A minibinder against an insect thioredoxin domain, one swap at a time

The surface this binder covers is part helix and part loop, with hydrophobic side chains lying close to acidic ones. It belongs to a thioredoxin domain-containing protein from Neoptera. All the structures and binding outcomes described here are computed, not measured.

The target sequence: MQRLGIQTVRTSRSLLGSRLYTTAPAQEQVVPAAFKVQDHKDFDERVMNSKVPVIVDFFATWCNPCRMLTPRIETVVAEKQGKILLAKVDIDEHTDLALDYHVGSVPVLIAMKDGKVLERIVGLQDTDKLRQFVNKYAE

The starting minibinder, 88 residues long: DPELQRELDEFVIEAIRAKKKALEAADRNPEYARALDEVVKEGYEKWGRLRAEKDLPPEEVLRQVREAKREFRRRIREADRRYGGGSQ

The binder's first helix lays D9, V12 and I13 against target loop residue G104, while I16, R17, K19 and K20 cover the target stretch from I91 to L99. Its second helix presents Y44, W47 and R51 to target loop residues W62, D92, S105 and V106. Each step makes one swap in the working design, meaning the best binder so far, and is compared with it.

Step 1 is R51L, in the second helix. With this swap, the binder is predicted to bind the target far less tightly. The arginine hydrogen-bonds to target S105 and to the backbone of target V106. A leucine side chain can make neither bond, which may be why the variant finds no convincing position on the target. R51 stays.

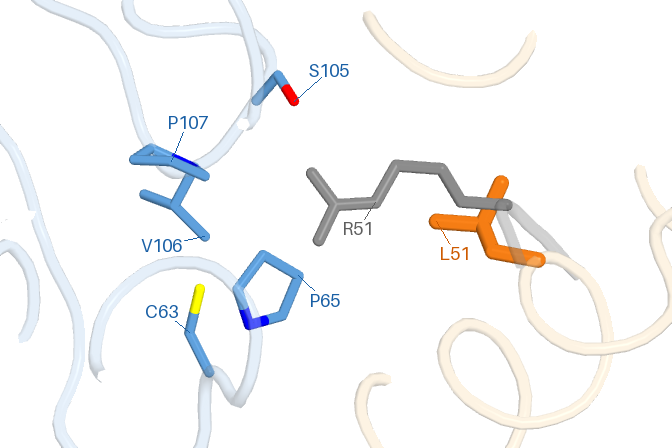
R51L overlaid on the earlier pose near target S105 and V106, with the old side chain gray, the new one orange and target residues blue. Dashes in these pictures mark polar contacts in a single prediction; the discussion ignores those that don't recur across predictions.

Following G48E in step 2, the binder is expected to bind much more weakly. The glycine, in the second helix, makes no lasting contact, so no lost interaction explains why the variant cannot be placed reliably. Perhaps the space near target W62 has no room for a long, charged side chain. The glycine is kept.

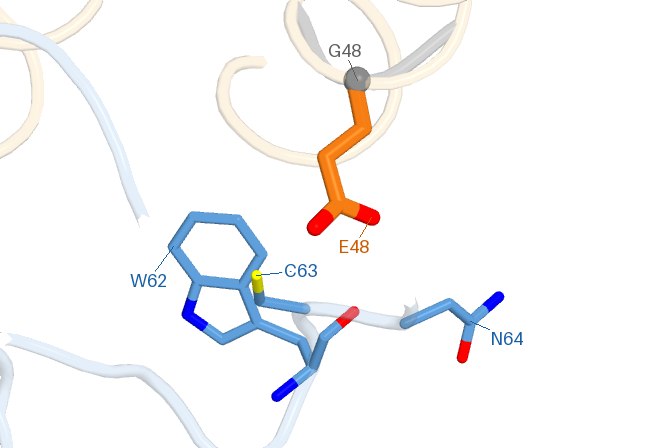
G48E overlaid on the earlier pose, with target W62, C63 and N64.

Step 3 tries K19F in the first helix, and the prediction looks like a large setback. The lysine rests against target D92 and T95, whereas the phenylalanine variant has no well-defined binding position. A flexible, positive side chain probably suits this polar, acidic spot better than a rigid ring does, and K19 remains.

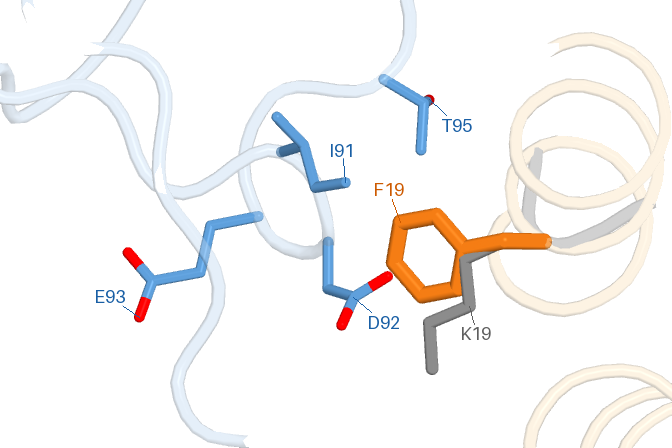
K19F overlaid on the earlier pose, beside target D92, E93 and T95.

Modelling Y44R in step 4 suggests much poorer binding. From the second helix, the tyrosine lies against target W62 and D92 and hydrogen-bonds to D92. Arginine could in principle pair with that aspartate, yet no dependable complex emerges. A complementary charge seems a poor substitute for the ring and its hydroxyl, and the swap is dropped.

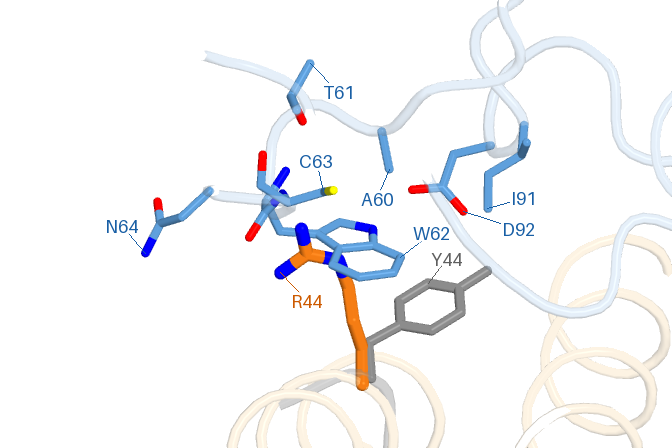
Y44R overlaid on the earlier pose, near target W62, I91 and D92.

Step 5 is I16L, in the first helix. In predicted binding, this variant is badly impaired. Isoleucine touches target I91, T95, A98 and L99, but leucine reaches only I91 and L99. Elsewhere, binder K20 loses its packing against target T95, binder W47 leaves target V106, and binder R51 loses its bond to target S105. Moving a single branch in the side chain apparently changes how both helices sit, so I16 is retained.

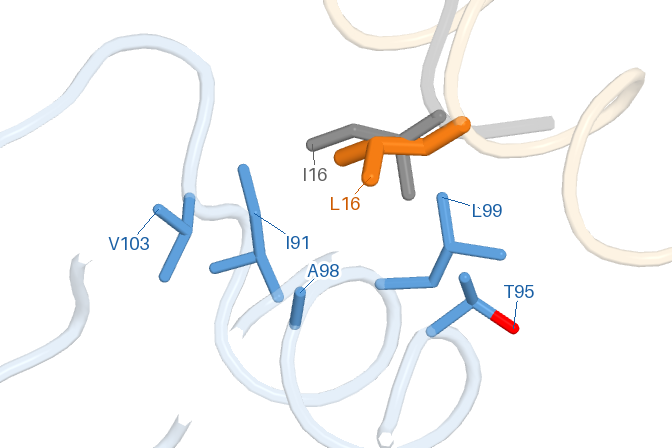
I16L among target I91, T95, A98, L99 and V103.

With I13L installed in step 6, the design is predicted to be a far inferior binder. The isoleucine, in the first helix, sits against target G104, and with leucine the binder's placement becomes uncertain. Glycine has no side chain, so packing here means fitting against backbone, where exact shape may matter. The working design is unchanged.

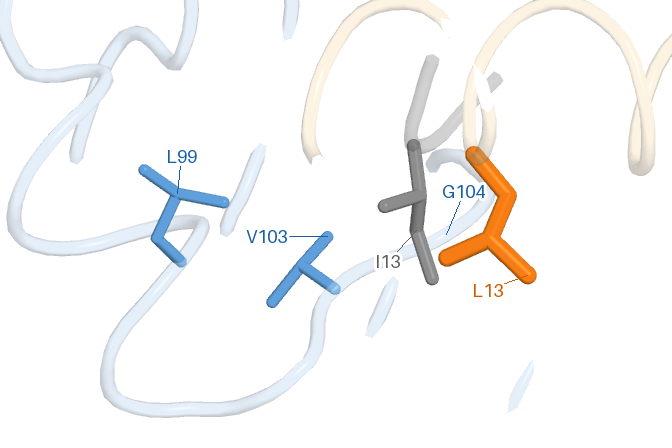
I13L with target L99, V103 and G104.

With K20Y, the swap in step 7, the modelled binder appears to hold the target far less tightly. This first-helix lysine leans on target T95 and forms a salt bridge with target D96. The tyrosine variant settles into no clear arrangement, plausibly because a bulky, neutral ring cannot replace the charge pair. K20 stays.

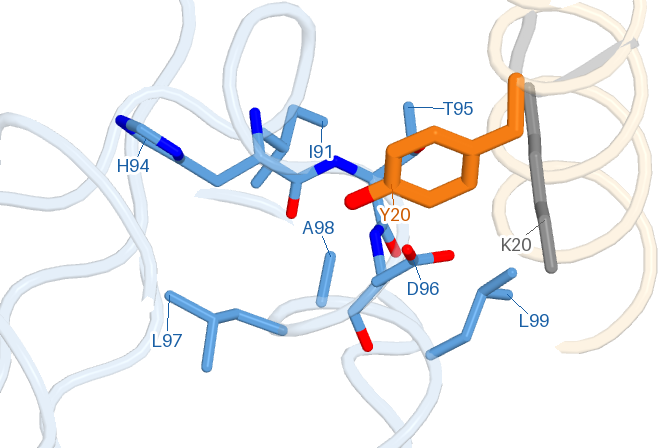
K20Y overlaid on the earlier pose, near target T95, D96 and L99.

Following I16N in step 8, binding is expected to be far weaker. The isoleucine covers the largely hydrophobic patch of target I91, T95, A98 and L99, and with asparagine no trustworthy complex forms. Burying a polar amide there is probably costly, although the leucine result shows that hydrophobic character alone is not enough. The swap is discarded.

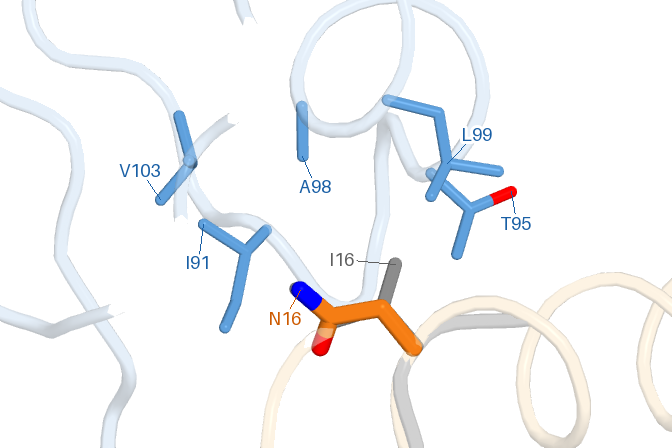
I16N overlaid on the earlier pose, among target I91, T95, A98 and L99.

Step 9 tries L23N, further along the first helix, and the prediction looks like a large improvement. Leucine only grazes target D92 and T95, while asparagine makes a hydrogen bond to the backbone of D92. The likely gain is that a hydrophobic group doing little at a polar edge gives way to an amide with a partner. N23 joins the working design.

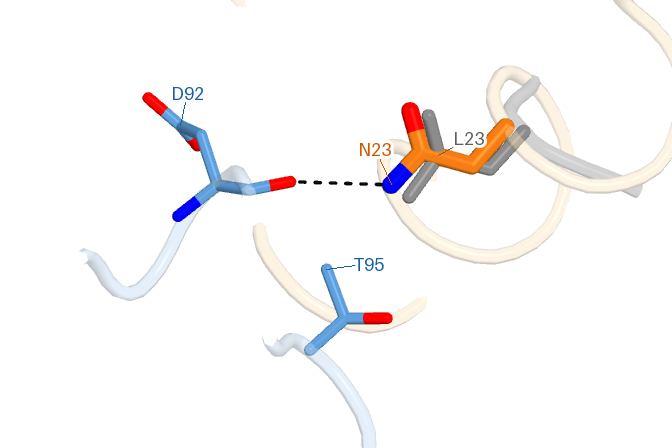
L23N beside target D92 and T95.

Modelling W47P in step 10 suggests much poorer binding. The tryptophan spreads across target W62, S105 and V106, but proline keeps no consistent contact, and binder R51 also loses its hydrogen bonds to target S105 and V106. Proline removes a broad packing surface and, lacking a backbone NH, may distort the second helix too. W47 is kept.

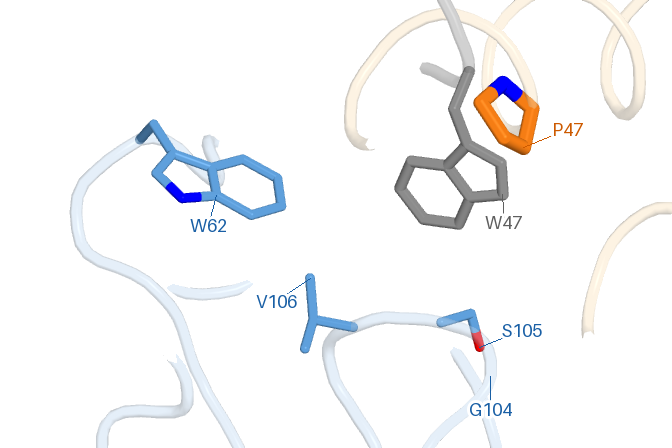
W47P with target W62, G104, S105 and V106.

Step 11 is Y44L, and the variant's computed binding is severely impaired. Leucine still meets target W62 but gives up both the packing and the hydrogen bond with target D92. Binder W47 and R51 also lose their contacts with target S105. As with arginine, the inference is that this position needs tyrosine's combination of a flat ring and a polar tip, and Y44 remains.

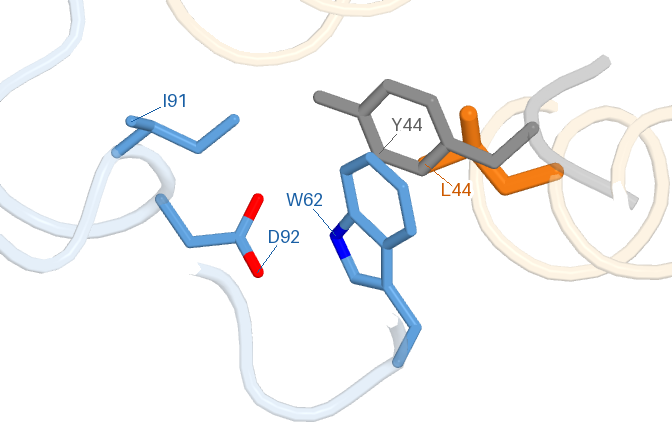
Y44L with target W62, I91 and D92.

With R51V installed in step 12, the design is expected to be an inferior binder. Arginine's hydrogen bonds to target S105 and the V106 backbone disappear, and the short valine makes no stable contact in their place. Both hydrophobic replacements therefore point to a need for reach and hydrogen-bond donors. The drop is smaller than with leucine, but the working design has changed in between, so the two are not directly comparable. The arginine is retained.

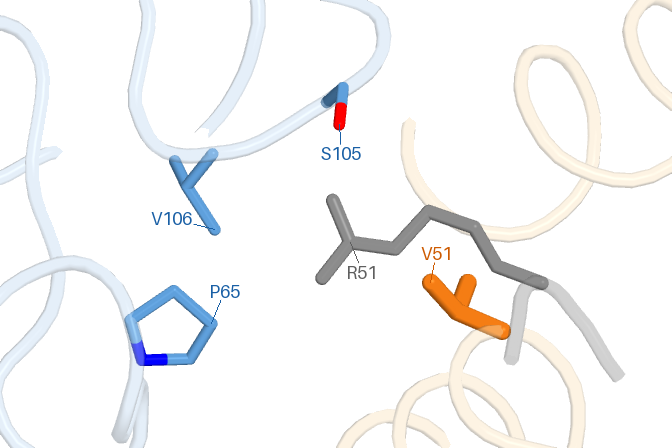
R51V near target P65, S105 and V106.

Step 13 is D9E, early in the first helix. With this swap, the binder is predicted to bind more tightly. Aspartate and glutamate both rest against target G104, so the contacts do not explain the gain. The extra methylene may let the same charge sit more comfortably beside the loop. The working design now carries E9 as well as N23.

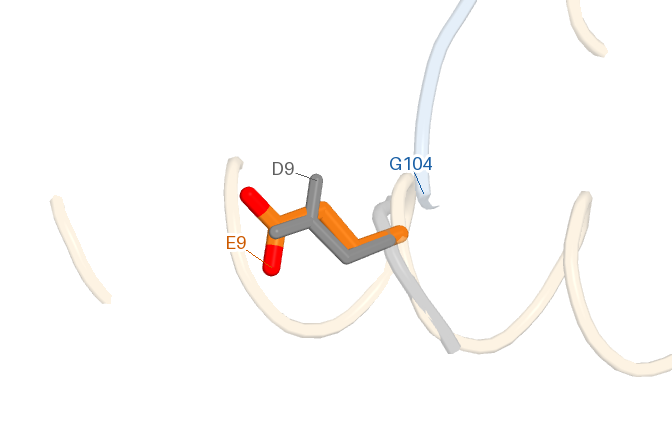
D9E beside target G104.

Step 14 makes Y44L in this updated background. Following the swap, the binder is expected to bind far less tightly. Leucine again keeps target W62 and loses the packing and hydrogen bond with target D92. This time no other contacts are lost, which strengthens the inference that the tyrosine's own link to D92 matters. Y44 stays.

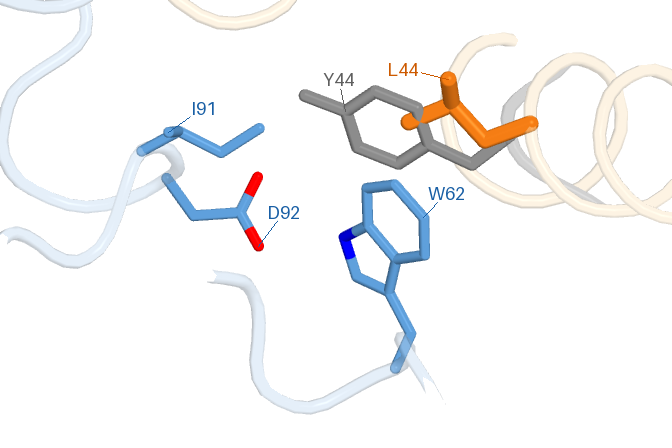
Y44L in the design carrying E9, with target W62, I91 and D92.

Step 15 tries K19Y, which in the prediction looks like a long way backward. Where lysine lies along target D92 and T95, tyrosine leaves the binder without a reliable position. It fares as phenylalanine does despite its hydroxyl, suggesting that the trouble is the bulky ring, the missing charge or both. The lysine is kept.

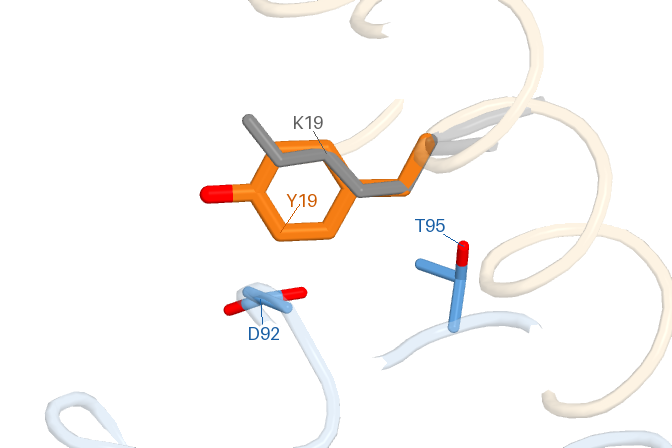
K19Y overlaid on the earlier pose, beside target D92 and T95.

Modelling W47M in step 16 suggests poorer binding. Methionine holds none of tryptophan's contacts with target W62, S105 and V106. Binder I13 also comes away from target G104, and binder Y44 loses its packing and hydrogen bond with target D92. Methionine is comfortable in helices, so this result points more directly than proline's to the value of the broad indole ring. The swap is dropped.

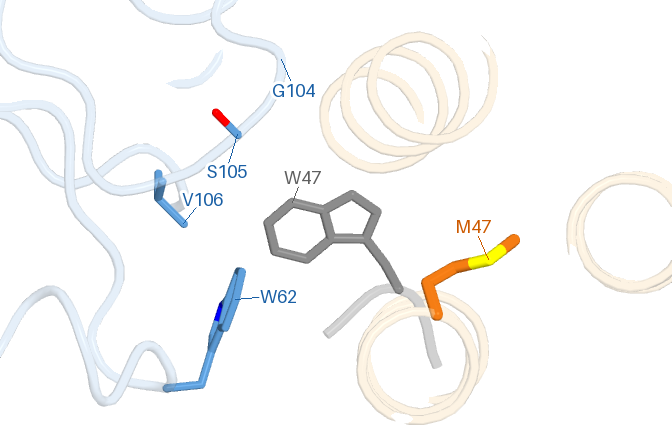
W47M with target W62, G104, S105 and V106.

Step 17 is I16W, and predicted binding is heavily impaired. Isoleucine's fit against target I91, T95, A98 and L99 gives way to a complex that cannot be modelled with any certainty. Tryptophan is probably too large, and together with leucine and asparagine it suggests a site that is particular about size, shape and polarity. I16 remains.

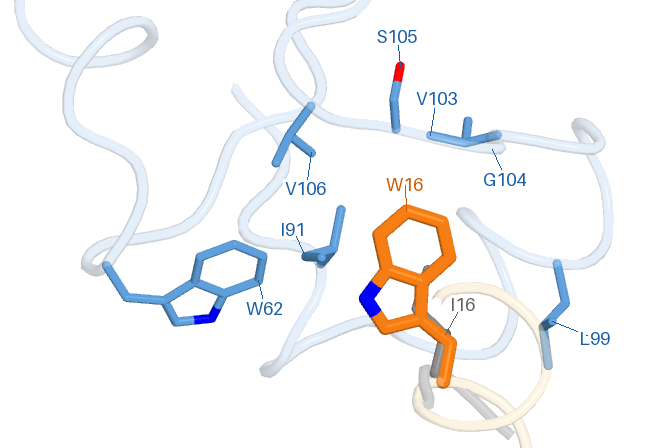
I16W with target residues including I91, L99, V103 and G104.

The best design overall is the starting binder with L23N and D9E. It is predicted to bind far better than the start, and its interface is modelled with confidence.

Its sequence: DPELQRELEEFVIEAIRAKKKANEAADRNPEYARALDEVVKEGYEKWGRLRAEKDLPPEEVLRQVREAKREFRRRIREADRRYGGGSQ

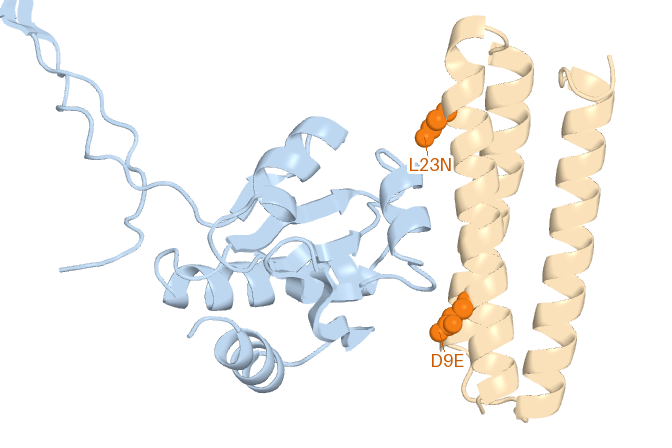
The whole final complex, with the target pale blue, the binder pale orange and binder E9 and N23 as orange spheres.

On the binder's first helix, the predictions favor isoleucine at position 16, fitted against target I91, T95, A98 and L99. Beside it they favor polar partners for the target's acidic edge: lysine at 19 along D92 and T95, lysine at 20 paired with D96, and asparagine at 23 bonded to the D92 backbone. Target G104 is covered by binder E9, V12 and I13, with glutamate preferred to aspartate at 9 and isoleucine to leucine at 13. Binder V12 is untested, as is R17, which touches target L99.

On the second helix, they favor tyrosine at 44 to span target W62 and D92, tryptophan at 47 to cover target W62, S105 and V106, and arginine at 51 to hydrogen-bond to target S105 and the V106 backbone. Glycine is preferred to glutamate at 48. The predictions argue against aromatic rings in place of the two lysines, against hydrophobic side chains that remove the hydrogen bonds at 44 or 51, against giving up the rings at 44 and 47, and against treating leucine as interchangeable with isoleucine on this surface.